Side-chain requirements for a nanobody against a VapC ribonuclease

A binder to this site had to cover exposed aromatic and aliphatic side chains while finding partners for the charged and polar groups beside them, which are costly to strip of water. The target was a VapC toxin family PIN domain ribonuclease from Balneolaceae, and the site was mostly helical. All structures and binding effects described here were calculated, and only experiments could confirm them.

Target sequence: MKILIDSDVCIDFLTGRAPHFMYSQKLFWKAENNQLDAVVSPESFSNIFYVLRKFYTSEHIITKLNGMRSLVEVANLNGSVIDQALNAGWSDFEDAIQHFYAIDSSCEAIITRNLRDYKKAKLQVFTPFELIEQL

Starting nanobody: QVQLVESGGGLVQAGGSLRLSCAASGFTSRIIALRWYRQAPGKEREWVAAISAVMEKIYYADSVKGRFTISRDNAKNTVYLQMNSLKPEDTAVYYCNVKAQPIGGDAIDYWGQGTQVTVSA

Residues were numbered sequentially along each chain, without an antibody numbering scheme. Mutations were all in the binder, and each variant was built on and compared with the reference, the best design up to that point.

(1) R35K and Q101R were introduced into the starting design. In CDR1, R35 had hydrogen-bonded to target N33 and the backbone of target E32; in CDR3, Q101 had rested on target S70. The variant came out ahead in the prediction and became the reference. K35 kept both bonds, while R101 hydrogen-bonded to target N66 and S70 and lay against target R69 despite their like charges. Binder M55 gained contact with target Q25, and binder R30 lost its bond to the target N66 backbone. Arginine's reach and multiple donors plausibly helped, although neither mutation was tested alone.

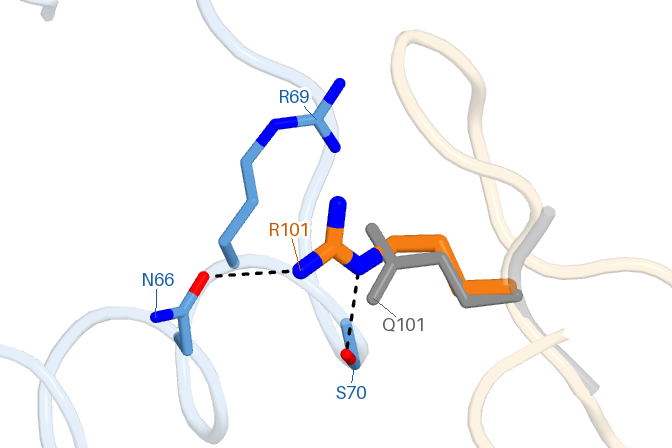
Q101R beside target N66, R69 and S70, with the old side chain gray, the new one orange and target residues blue. The close-ups each come from a single predicted structure, whose polar contacts are dashed; the discussion ignores those that don't recur across predictions.

(2) Y59S, K99L and D109L were combined. Y59 in CDR2 had covered target W29, while K99 and D109 in CDR3 had hydrogen-bonded to target N34, with K99 also touching target E32. The prediction put this variant far behind, with no reliable binding geometry. Leucine side chains cannot hydrogen-bond and serine offers little surface to a tryptophan, so either loss could have contributed.

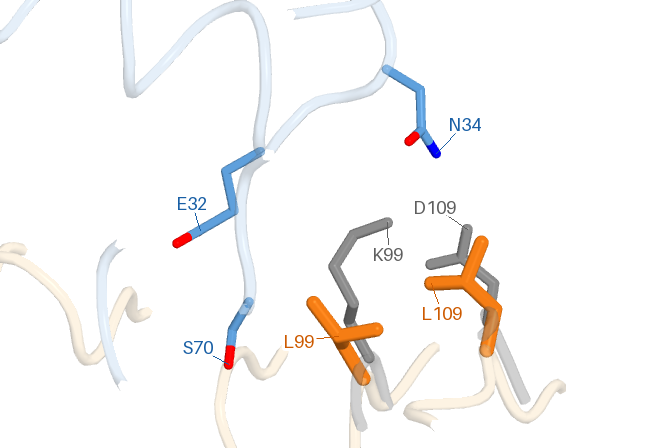
K99L and D109L overlaid on the reference pose, with target E32, N34 and S70.

(3) K35R was paired with I103P. K35 had bonded to target N33 and the E32 backbone, whereas I103 in CDR3 had no lasting target contact. The variant came out level in the prediction, and the reference was retained. R35 made the same bonds, P103 stayed clear of the target, and binder M55 lost contact with target Q25. Lysine and arginine appeared interchangeable here, pointing indirectly to Q101R as the source of the earlier gain.

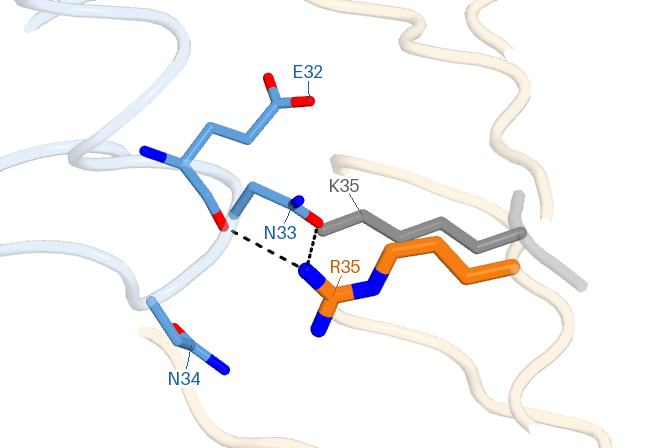
K35R with target E32, N33 and N34.

(4) R30I and R101Q replaced two arginines. R30 in CDR1 had leaned on target N66, and R101 had engaged target N66, R69 and S70. This pair fell behind in the prediction. I30 found no steady partner, Q101 merely touched target S70, and binder M55 again left target Q25. The lost hydrogen bonds from position 101 were a likely cause, though R30I may have shared the cost.

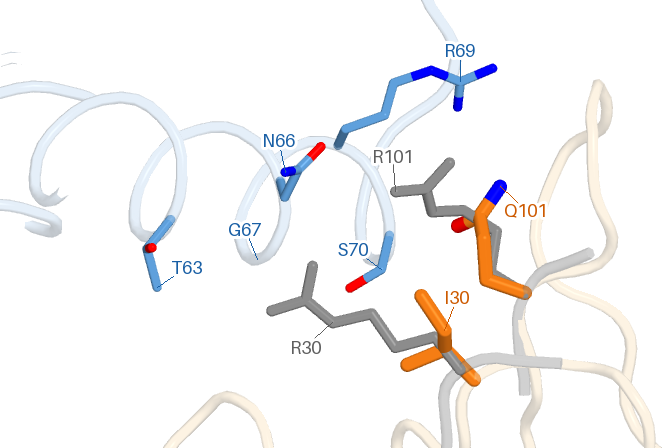
R101Q and R30I with target T63, N66, G67, R69 and S70.

(5) K35P and S52I altered two partners of target E32. K35 had bonded to its backbone and to target N33, and S52 in CDR2 had also hydrogen-bonded to the glutamate. The variant finished far behind in the prediction and could not be placed with confidence. Both mutations removed hydrogen-bond donors, and proline may also have distorted the binder's strand.

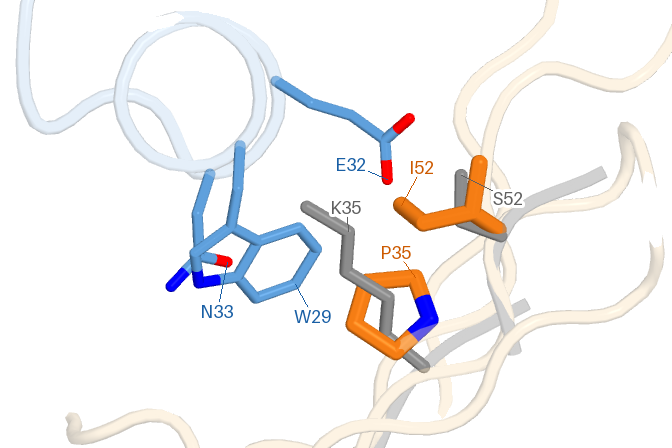
K35P and S52I overlaid on the reference pose, with target W29, E32 and N33.

(6) The mutations were R30G, K35R and D109N. R30 had touched target N66, K35 had bonded to target E32 and N33, and D109 to target N34. In the prediction the combination came out far behind, without a dependable pose. Because R35 had been tolerated before, the likelier causes were a more flexible CDR1 from glycine or the lost charge at position 109.

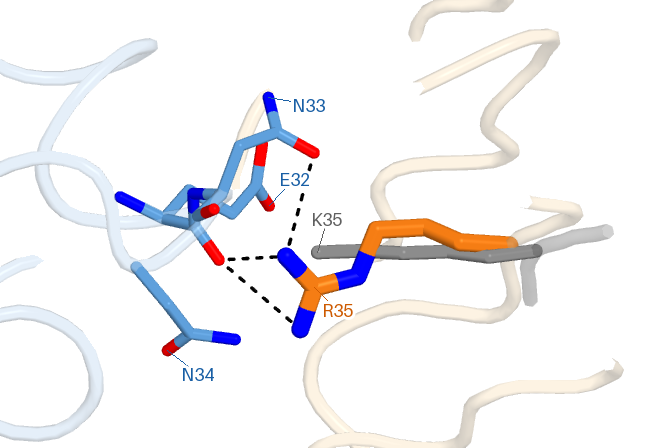
K35R shown against target E32, N33 and N34.

(7) I32V, K35R and A50I were made together. I32 in CDR1 had sat against target E32 and S70, K35 had bonded to target E32 and N33, and A50 in CDR2 had touched target W29. The prediction placed the variant ahead, and all three mutations passed into the new reference. V32 and R35 preserved their predecessors' contacts, while I50 only grazed target W29, E32 and N33. Binder R101 gained a bond to the target N66 backbone, but binder W47, M55 and K99 lost contact with target N33, Q25 and E32, respectively. A subtle reseating may have helped, but the contacts did not clearly explain the gain.

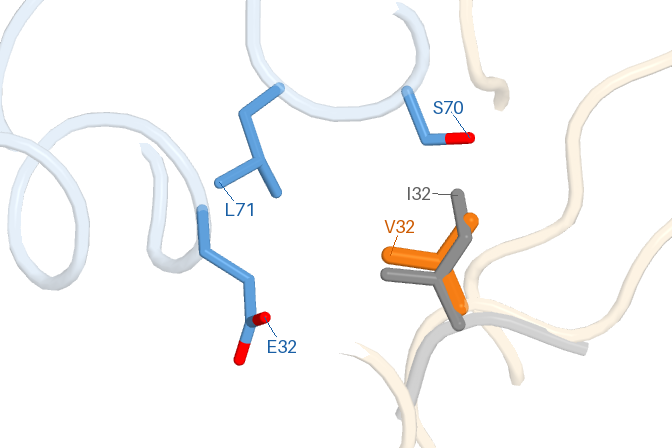
I32V with target E32, S70 and L71.

(8) I50M, S52D and R101T came next. I50 had brushed target W29, E32 and N33, S52 had bonded to target E32, and R101 had engaged target N66, R69 and S70. This set landed far behind in the prediction, with no credible pose. Aspartate probably repelled the target glutamate, and threonine was likely too short to replace arginine's bonds.

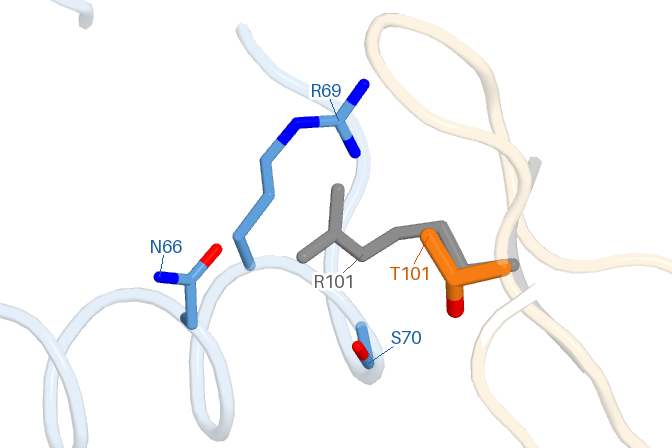
R101T overlaid on the reference pose, with target N66, R69 and S70.

(9) R30K, I50V and Y59S each shortened a side chain. R30 had contacted target N66, and I50 (lightly) and Y59 had contacted target W29. The variant came out behind in the prediction. K30 only skimmed target N66, G67 and S70. V50, S59 and binder K57 touched target W29, but framework W47 no longer did, and binder R101 lost its bond to the target N66 backbone. Poorer aromatic cover of the tryptophan was a plausible cause. The survival of a pose with S59 suggested that the leucines had been the greater problem in variant 2.

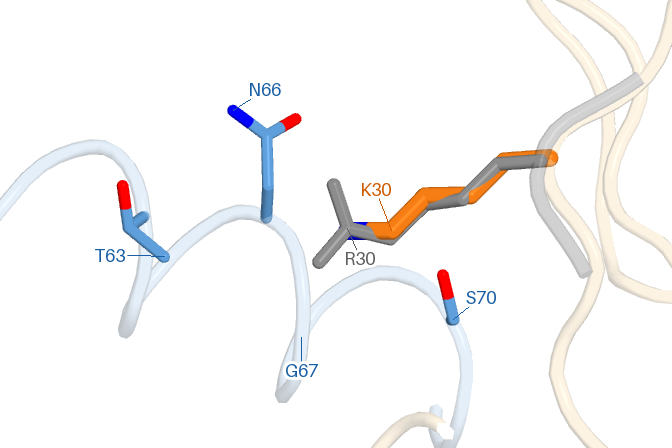
R30K with target T63, N66, G67 and S70.

(10) R30L accompanied V54N. R30 had rested on target N66, and V54 in CDR2 on target G67 and L71. The prediction left this variant far behind. L30 made only glancing contact with target S70, while N54 kept valine's contacts and added a hydrogen bond to the target G67 backbone. That bond may not have repaid the burial of an amide beside a leucine, although the loss of R30 could also have mattered.

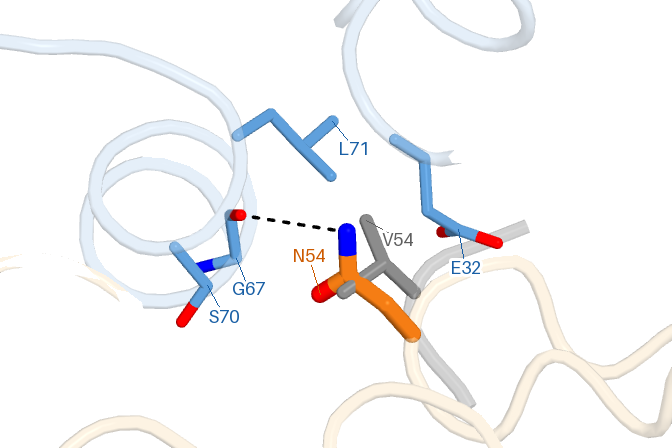
V54N with target E32, G67, S70 and L71.

(11) S52N, Y59R and A107D were applied. S52 had bonded to target E32, Y59 had covered target W29, and A107 in CDR3 had lightly touched target S70. The variant ended up behind in the prediction, and its pose shifted. N52 bonded to target E32 and S70. R59 stayed on target W29, formed a salt bridge with target E32 and bonded to target N33. D107 paired with target R69 and made a backbone bond to target E73, but lay near that residue's like charge. Among other rearrangements, binder R30, V32 and R35 lost interactions with target N66, E32 and N33, respectively. The new polar contacts apparently did not offset the disturbance of CDR1 and the acidic repulsion.

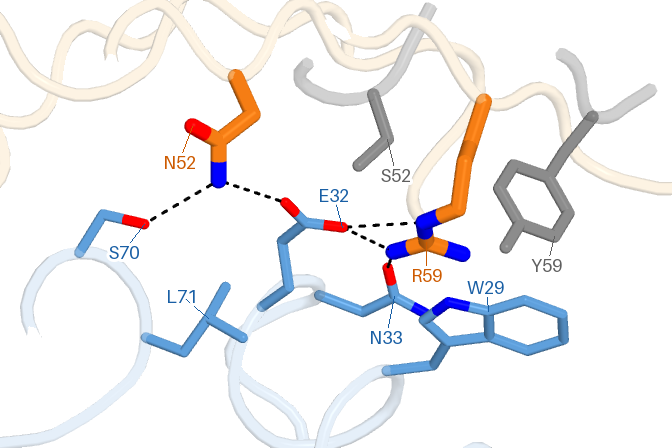
Y59R and S52N with target W29, E32, N33, S70 and L71.

(12) I50A, M55F and R101L were introduced. I50 had grazed target W29, M55 in CDR2 had nestled against target F13, F28 and W29, and R101 had bonded to target N66 and S70. The result was far behind in the prediction, and its placement was uncertain. A50 had supported a pose earlier, so a rigid ring in the aromatic cluster or the loss of arginine's bonds seemed more likely responsible.

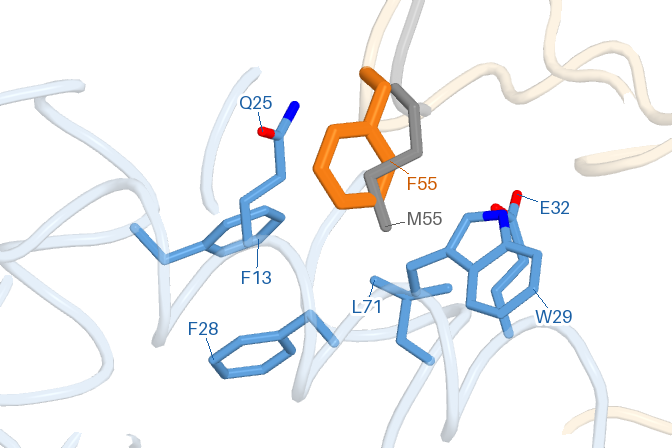
M55F with target F13, Q25, F28, W29, E32 and L71.

(13) D106E and D109Y changed two CDR3 aspartates. D106 had formed a salt bridge with target R69, and D109 a hydrogen bond with target N34. Together they put the variant far behind in the prediction, with no well-defined complex. Glutamate preserved the charge, so either its extra length or tyrosine's bulk and neutrality may have upset the loop.

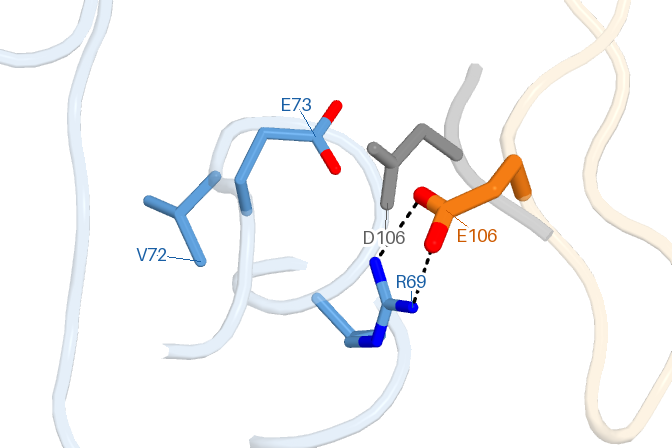
D106E with target R69, V72 and E73.

(14) I50A was combined with R101L and D106N. I50 had lightly met target W29, R101 had bonded to target N66 and S70, and both R101 and D106 had contacted target R69. The variant trailed far behind in the prediction and lacked a trustworthy pose. Removing the hydrogen bonds and the salt bridge together probably left CDR3 little hold on this helix.

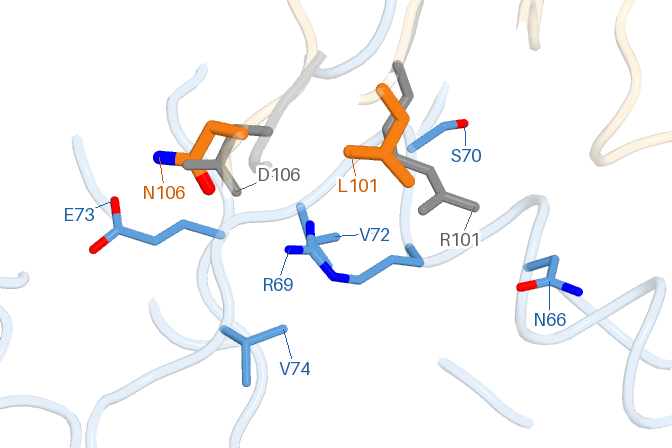
R101L and D106N with target N66, R69, S70, V72, E73 and V74.

(15) M55L and K99H were tested. M55 had contacted target F13, F28 and W29, and K99 had bonded to target N34. This variant came out far behind in the prediction, with its binding mode unresolved. Branched leucine may have fitted the aromatic cluster less well than flexible methionine, or histidine may have fallen short of the target asparagine.

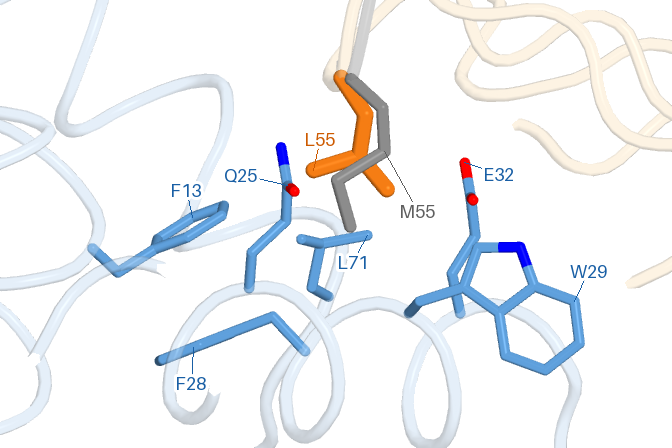
M55L with target F13, Q25, F28, W29, E32 and L71.

(16) S52Y and M55W placed two aromatics in CDR2. S52 had bonded to target E32, and M55 had lain against target F13, F28 and W29. The prediction set the pair far behind and yielded no convincing pose. Crowding was the likely reason, since both side chains grew considerably.

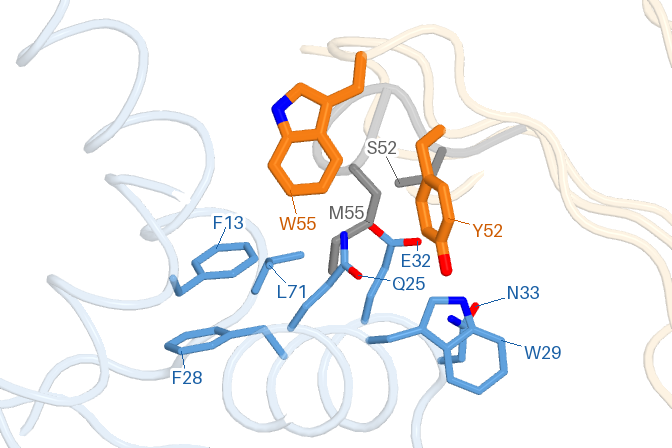
M55W and S52Y overlaid on the reference pose, with target F13, Q25, F28, W29, E32, N33 and L71.

(17) V32Q, I50H and D109H were made. V32 had abutted target E32 and S70, I50 had skimmed target W29, E32 and N33, and D109 had bonded to target N34. The variant dropped far behind in the prediction, and no firm pose emerged. Polar groups may have been ill suited to the two aliphatic positions, but the loss of aspartate was another possible cause.

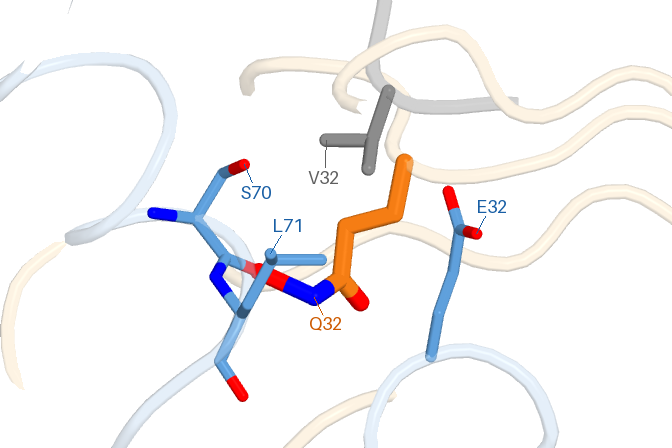
V32Q with target E32, S70 and L71.

(18) V54P was paired with D109A. V54 had lain on target G67 and L71, and D109 had bonded to target N34. In the prediction this variant came out far behind, without a reliable orientation. Proline may have reshaped CDR2, and alanine could not supply the side-chain hydrogen bond.

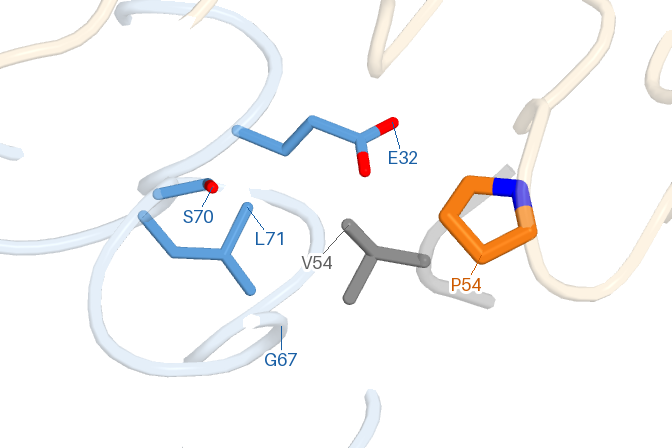
V54P overlaid on the reference pose, with target E32, G67, S70 and L71.

Variant 7 was the best design overall. It differed from the start by I32V, A50I and Q101R, came out far ahead of it in the prediction, and had a confidently modelled interface.

Final nanobody: QVQLVESGGGLVQAGGSLRLSCAASGFTSRIVALRWYRQAPGKEREWVAIISAVMEKIYYADSVKGRFTISRDNAKNTVYLQMNSLKPEDTAVYYCNVKARPIGGDAIDYWGQGTQVTVSA

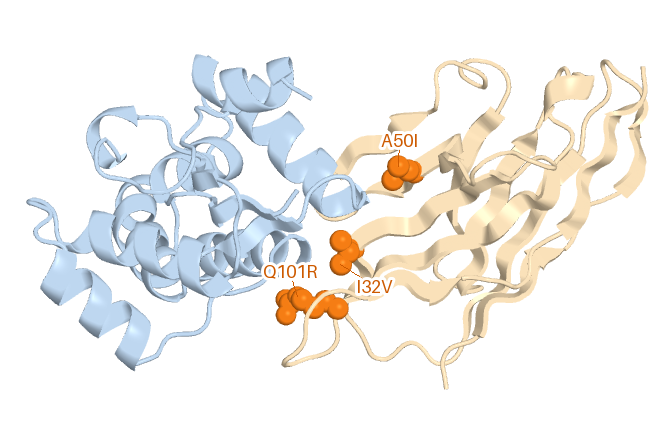
The whole final complex, with the target pale blue, the binder pale orange and side chains that differ from the start as orange spheres.

Because mutations always came in groups, the preferences of individual positions remained inferences. On the target's nonpolar patch, the predictions favored flexible binder M55 against target F13, F28 and W29, aromatic binder W47 and Y59 over target W29, and a small aliphatic binder V54 against target G67 and L71. Binder V32 and I50 were favored as a pair.

Around that patch, they favored polar side chains of suitable reach: small binder S52 for target E32, arginine or lysine at binder position 35 for target N33 and the E32 backbone, and binder K99 and D109 for target N34. On the other helix they favored binder R30 on target N66, binder R101 bonding to target N66 and S70, and binder D106 pairing with target R69.

The predictions argued against bulky or acidic residues at binder position 52, rings or branching at 55, prolines at 35 or 54, and replacing R30, R101 or D109. Added hydrogen bonds and salt bridges were not enough when they came with a polar group against the nonpolar patch or with a shifted pose.